How can a nanobody grip a protein surface that mixes charged side chains with greasy ones? Burying a charge costs energy unless it finds a partner, and nonpolar groups pay off only where they fit. The target here is a helix-turn-helix transcriptional regulator from Pseudomonadota. All structures and binding changes below are a computer model's predictions, not observations.

Target: MAKSYQIDDCPVARTLDLIGERWTLLLLRDLLLHGPRRFQDFQASLPGVAPNTLSARLKTMEDNGLVRREMYSERPPRLEYVLTDKGKSLGPVVKAMREWGSKHR

Starting nanobody: EVQLVESGGGLVQPGGSLRLSCAASGGTLYYSLVGWFRQAPGKEREFVAAINVSRGSTAYADSVKGRFTISADNSKNTAYLQMNSLKPEDTAVYYCAKYDDYGFDDWGQGTLVTVSS

Residues are numbered sequentially along each chain, not by an antibody scheme. Every substitution is in the binder and is made on the best design so far. The starting nanobody has no reliably predicted binding position.

## Design 1

Q: What do N52F in CDR2 and Y102G in CDR3 do?

A: The design ranks better, and both are kept. The binder now settles into place, with Phe52 against target Arg69 and Leu79, and Gly102 just brushing target Phe39 and Arg78. The new ring may supply an anchor, or the glycine may remove an obstruction.

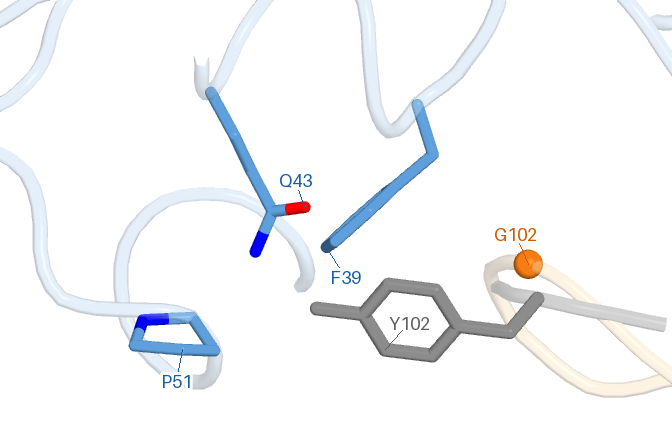
Y102G near target Phe39, Gln43 and Pro51, with the old side chain gray, the new residue orange and the target blue. Here and below, any dashes link polar atoms that lie close in one sampled model; only those that persist from model to model count as bonds in the text.

## Design 2

Q: How do R55K and D101Y fare?

A: They rank worse and are dropped. Binder Arg55 had a salt bridge to target Glu70, while Asp101 lay against target Phe39 and hydrogen-bonded to target Ser55. The variant has no dependable placement, perhaps because tyrosine is too large there.

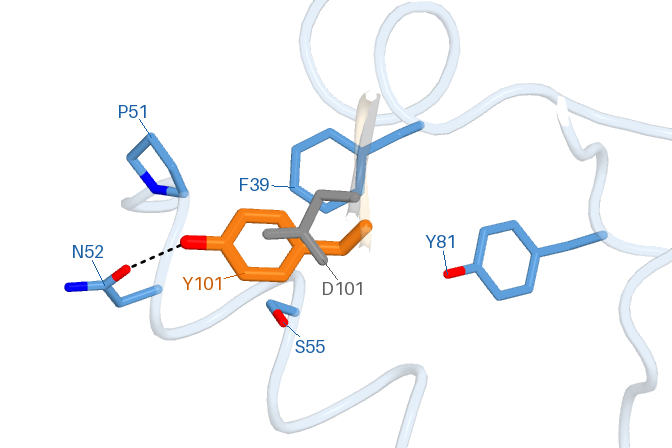
D101Y near target Phe39, Pro51 and Ser55.

## Design 3

Q: What about R55N with A59R?

A: The ranking holds about level, so neither is kept. Binder Asn55 gives up the bridge to target Glu70 but escapes the like charge of target Arg68. Binder Arg59 turns alanine's contact with target Glu74 into a salt bridge and reaches target Met71 and Pro77. Gains and losses may cancel.

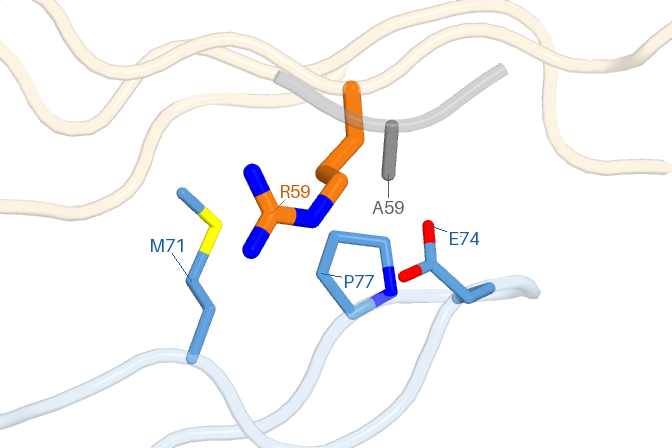
A59R near target Met71, Glu74 and Pro77.

## Design 4

Q: What follows from L33W, T58M and Y99I?

A: The modelled interaction gets far weaker, and all are discarded. Binder Leu33 in CDR1 sat against target Met71, Pro77 and Leu79, whereas Thr58 only grazed that methionine. Binder Tyr99 contacted target Arg78 and Leu79, hydrogen-bonding to the latter's backbone. No clear binding position survives.

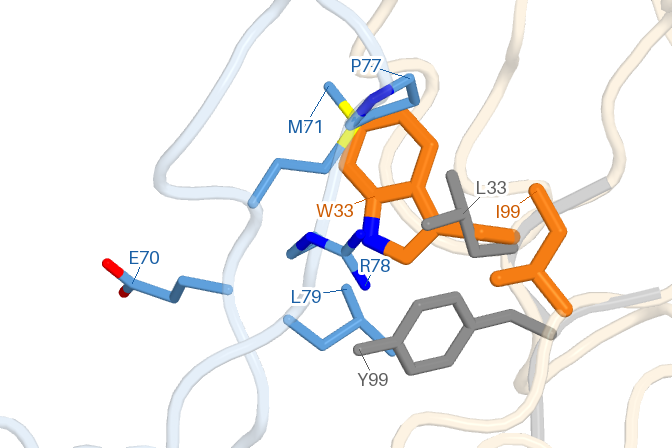
Y99I and L33W laid onto the earlier design's pose, near target Met71, Pro77, Arg78 and Leu79.

## Design 5

Q: And L33W paired with A59Y?

A: This ranks far worse and is set aside. The model cannot place the binder, whose Ala59 had rested on target Glu74. Tryptophan at 33 is common to this design and the previous one, suggesting that it overfills leucine's space, though it is never tested alone.

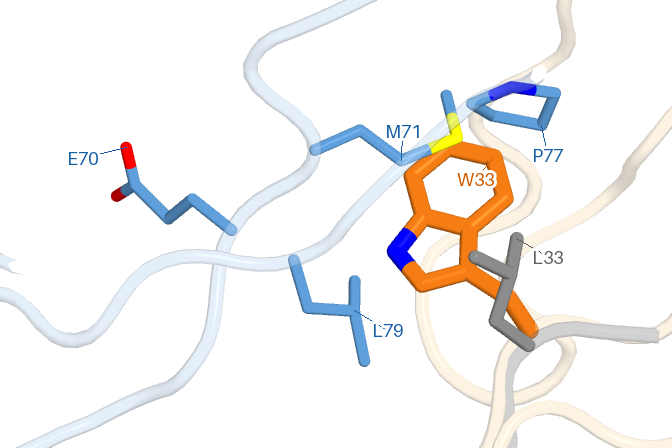
L33W laid onto the earlier design's pose, near target Met71, Pro77 and Leu79.

## Design 6

Q: What happens with Y31G and D101H?

A: The ranking barely moves, and the best design so far stands. Binder Gly31 keeps tyrosine's hydrogen bond to target Arg69, which uses the binder's backbone and needs no side chain. Binder His101 still meets target Phe39 but loses the bond to target Ser55, which thus seems dispensable here.

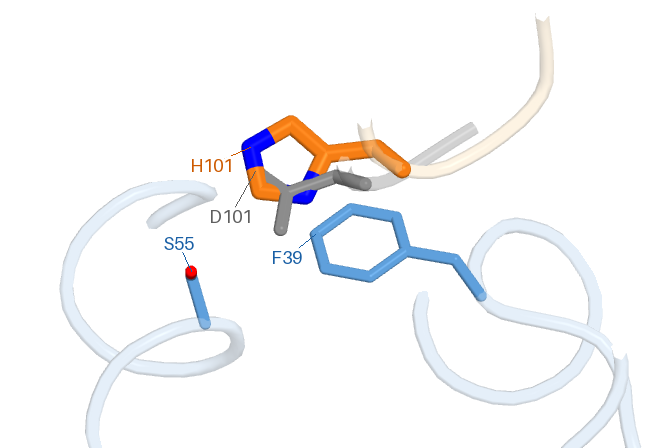
D101H near target Phe39 and Ser55.

## Design 7

Q: What does F104Y do alone?

A: The modelled interaction gets stronger, and Tyr104 is carried forward. Phenylalanine touched only target Pro77, while tyrosine also covers target Pro76 and hydrogen-bonds to the Pro77 backbone. Rings stack well on prolines, and the hydroxyl probably fastens this one. Elsewhere, binder Leu33 gains target Arg78, and binder Ala59 leaves target Glu74.

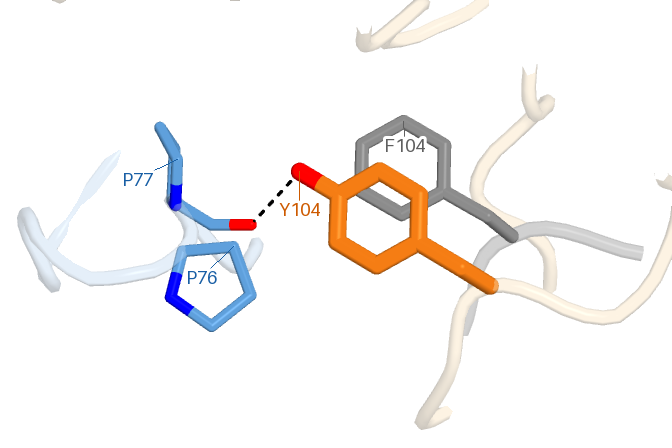
F104Y near target Pro76 and Pro77.

## Design 8

Q: How does the binder take A50L and G102Y?

A: They are expected to hurt greatly and are not kept. Binder Ala50 fitted against target Pro77, and Gly102 made a backbone hydrogen bond to target Arg78. With both enlarged, the placement becomes uncertain, plausibly through crowding.

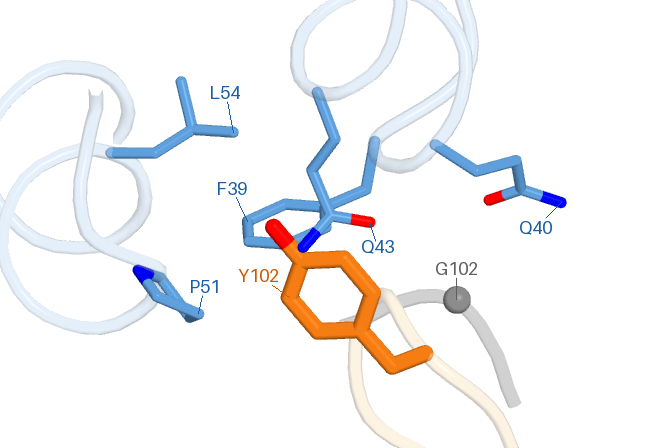
G102Y laid onto the earlier design's pose, near target Phe39, Gln40 and Gln43.

## Design 9

Q: What comes of L33Q, R55Q and D101M?

A: The design ranks far worse and is dropped. The model finds no convincing arrangement to replace the contacts of binder Leu33 and Asp101, even with the arginine near target Arg68 gone. Polar glutamine may suit leucine's greasy surroundings poorly.

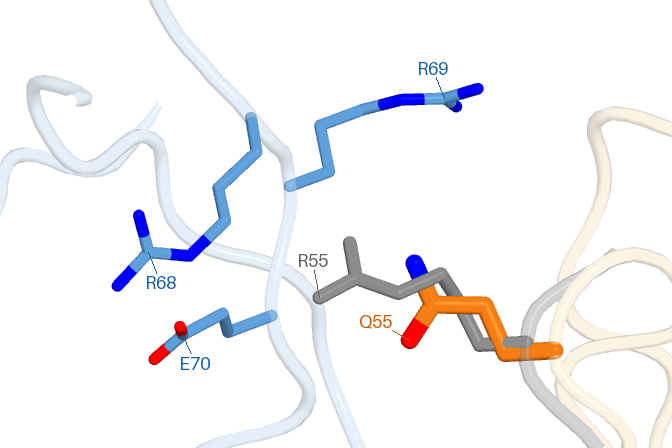
R55Q laid onto the earlier design's pose, near target Arg68, Arg69 and Glu70.

## Design 10

Q: Where do F52M, D101Q and Y104L lead?

A: To a far weaker modelled interaction, so none stays. Binder Phe52 had covered target Arg69, Met71 and Leu79, Tyr104 the two prolines, and Asp101 target Phe39. Losing two flat rings could explain why the binder no longer settles, but the change at 101 may contribute.

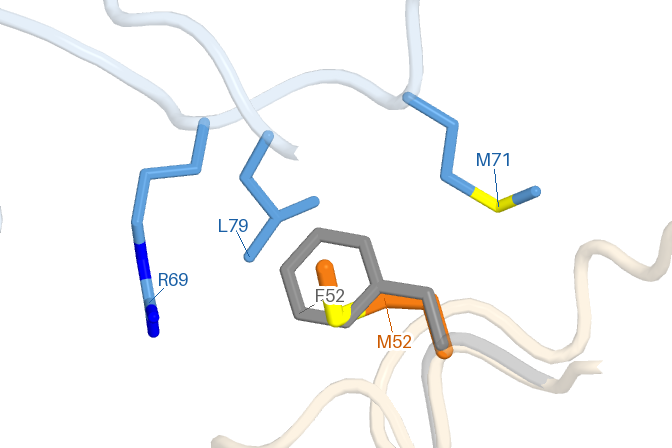
F52M laid onto the earlier design's pose, near target Arg69, Met71 and Leu79.

## Design 11

Q: What is the effect of Y99H, G103D and Y104F?

A: The ranking is essentially unchanged, and none is adopted. Binder His99 preserves tyrosine's contacts, and Asp103 gains a salt bridge to target Arg78. Against that, binder positions 33, 50 and 104 lose target Pro77, and Gly102 loses its hydrogen bond. The bridge may offset these losses.

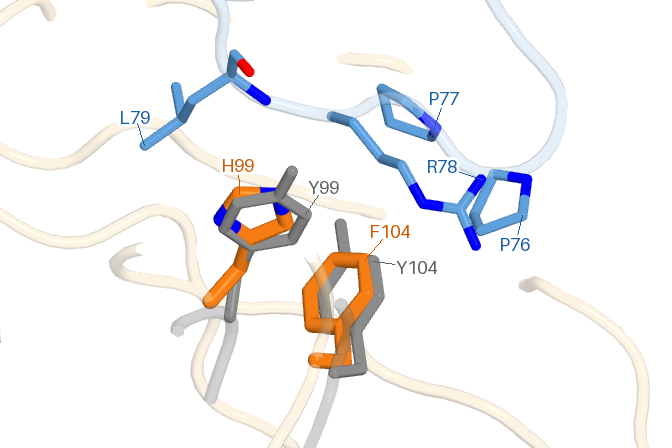
Y99H and Y104F near target Pro76, Pro77, Arg78 and Leu79.

## Design 12

Q: How do Y31R and G103E compare?

A: They are expected to help, and both join the best design so far. Binder Arg31 retains the backbone bond and adds salt bridges to target Glu62 and Asp63, despite positive target Lys59 and Arg69 nearby. Binder Glu103 pairs with target Arg78, which glycine hardly reached. Matching charges probably explains the gain, though the shares are unknown.

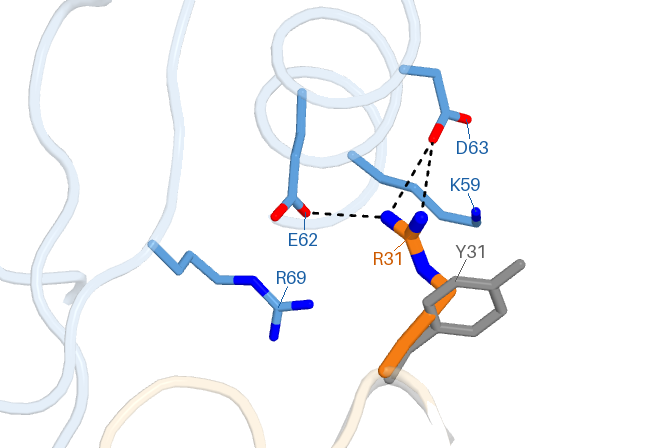
Y31R near target Lys59, Glu62, Asp63 and Arg69.

## Design 13

Q: What if E103L accompanies Y104F?

A: The result ranks far worse, and both are rejected. Neither new residue holds a lasting contact, so the bridge to target Arg78 and the grip on the prolines vanish together. Binder Ser57 also leaves target Met71, and Asp101 loses its bond to target Ser55. Unlike in design 11, no acid at 103 is there to compensate.

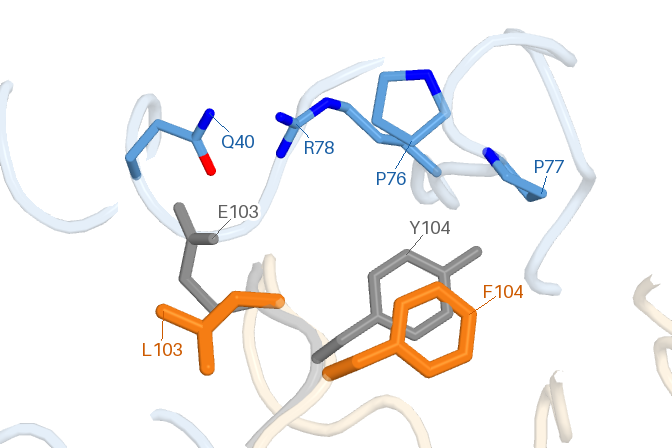
Y104F and E103L near target Pro76, Pro77 and Arg78.

## Design 14

Q: How do A50P, D101L and Y104W perform?

A: The modelled interaction weakens sharply, so they are left behind. Binder Ala50 and Tyr104 both met target Pro77, and Asp101 bonded to target Ser55; now the placement is unreliable. Proline may distort the backbone, and tryptophan lacks tyrosine's hydroxyl, but no single cause is isolated.

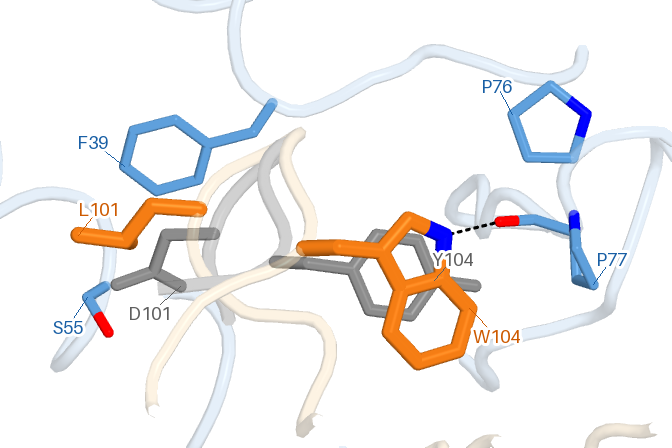
Y104W and D101L near target Phe39, Ser55, Pro76 and Pro77.

## Design 15

Q: What do R31L, D101P and G102F bring?

A: A far worse ranking, and none is retained. Binder Leu31 keeps the backbone bond but cannot form arginine's salt bridges. Binder Pro101 and Phe102 touch target Phe39, yet hydrogen bonds from binder positions 99, 101 and 102 disappear, as does Glu103's bridge. The added nonpolar contact apparently cannot repay these losses.

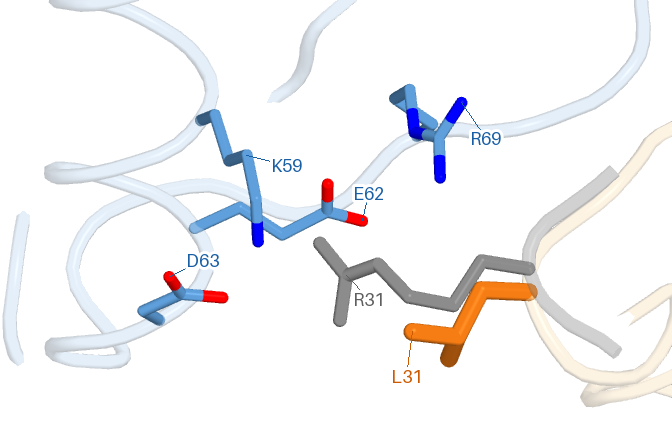
R31L near target Lys59, Glu62, Asp63 and Arg69.

## Design 16

Q: What about L33K, F52G and Y104R?

A: These are expected to hurt badly and are discarded. The three original side chains covered target Arg69 and the stretch from Pro76 to Leu79. Removing one and charging the others near target Arg78 probably explains why no stable placement emerges.

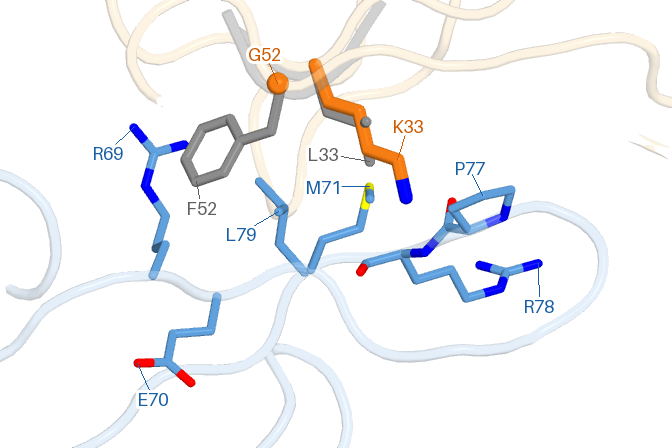
L33K and F52G laid onto the earlier design's pose, near target Arg69, Pro77, Arg78 and Leu79.

## Design 17

Q: What happens with V53I, Y99E and D100K?

A: The design ranks better, and all three are kept. The contacts do not explain why. Binder positions 53 and 100 make no persistent target contact before or after. Binder Glu99 still touches target Leu79 but loses tyrosine's hydrogen bond and its contact with target Arg78, and Glu103's bridge goes too.

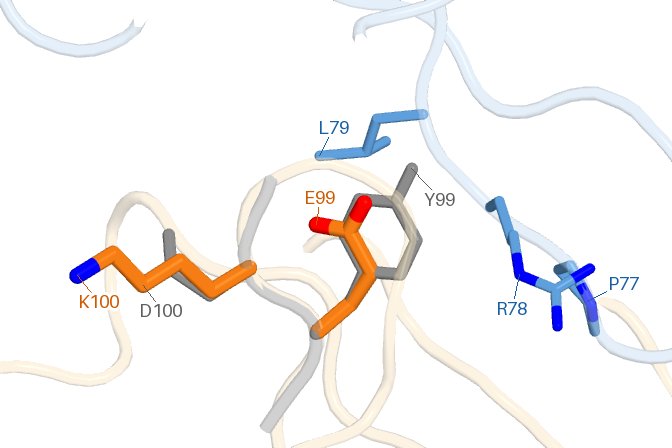
Y99E and D100K near target Pro77, Arg78 and Leu79.

## Design 18

Q: How do F52T, E103D and Y104F turn out?

A: They rank far worse and are dropped, with no trustworthy placement. Binder Glu103 only skimmed target Gln40 and Arg78. The likelier causes are losing Phe52's ring against target Arg69 and Leu79, and Tyr104's bond to target Pro77.

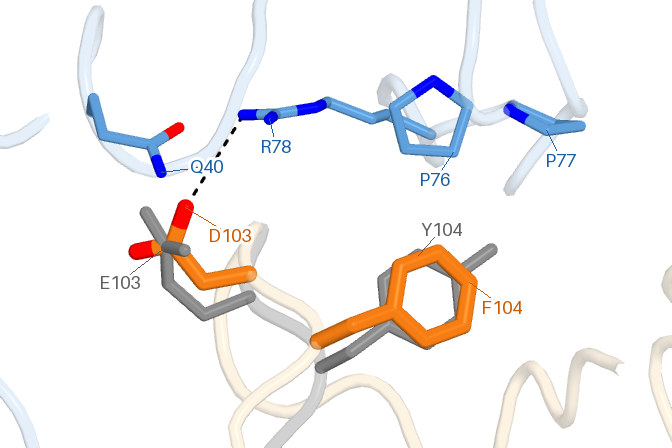
Y104F and E103D near target Gln40, Pro76, Pro77 and Arg78.

## What this target wants

Design 17 is the overall best, ranking far better than the start, with a confidently predicted interface.

Its sequence: EVQLVESGGGLVQPGGSLRLSCAASGGTLYRSLVGWFRQAPGKEREFVAAIFISRGSTAYADSVKGRFTISADNSKNTAYLQMNSLKPEDTAVYYCAKEKDGEYDDWGQGTLVTVSS

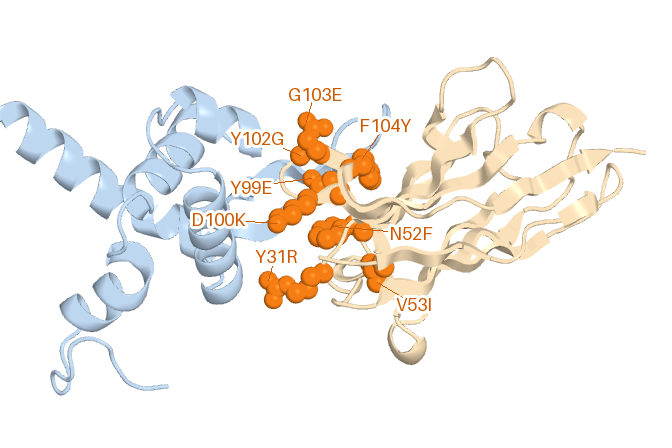
The final complex, with the target pale blue, the binder pale orange and side chains that differ from the start as orange spheres.

The predictions favor close nonpolar packing over target Pro76 to Leu79. The binder supplies a medium-sized aliphatic Leu33, a small Ala50 and an aromatic Phe52, with framework Phe37 and Phe47 against the prolines. Tyr104, which adds a hydrogen bond there, is the only substitution shown to rank better alone.

Around this core, the model favors binder Arg31 facing target Glu62 and Asp63, Gly102 bonding to target Arg78 through its backbone, and Asp101 beside target Phe39, Gln40 and Ser55, where histidine is also tolerated. Binder position 99 accepts several side chains, and the salt bridge from 103 appears optional.

The predictions argue against bulk at binder positions 50 and 102, large or polar replacements for Leu33, and removing the rings at 52 or 104, although these warnings all come from combined substitutions.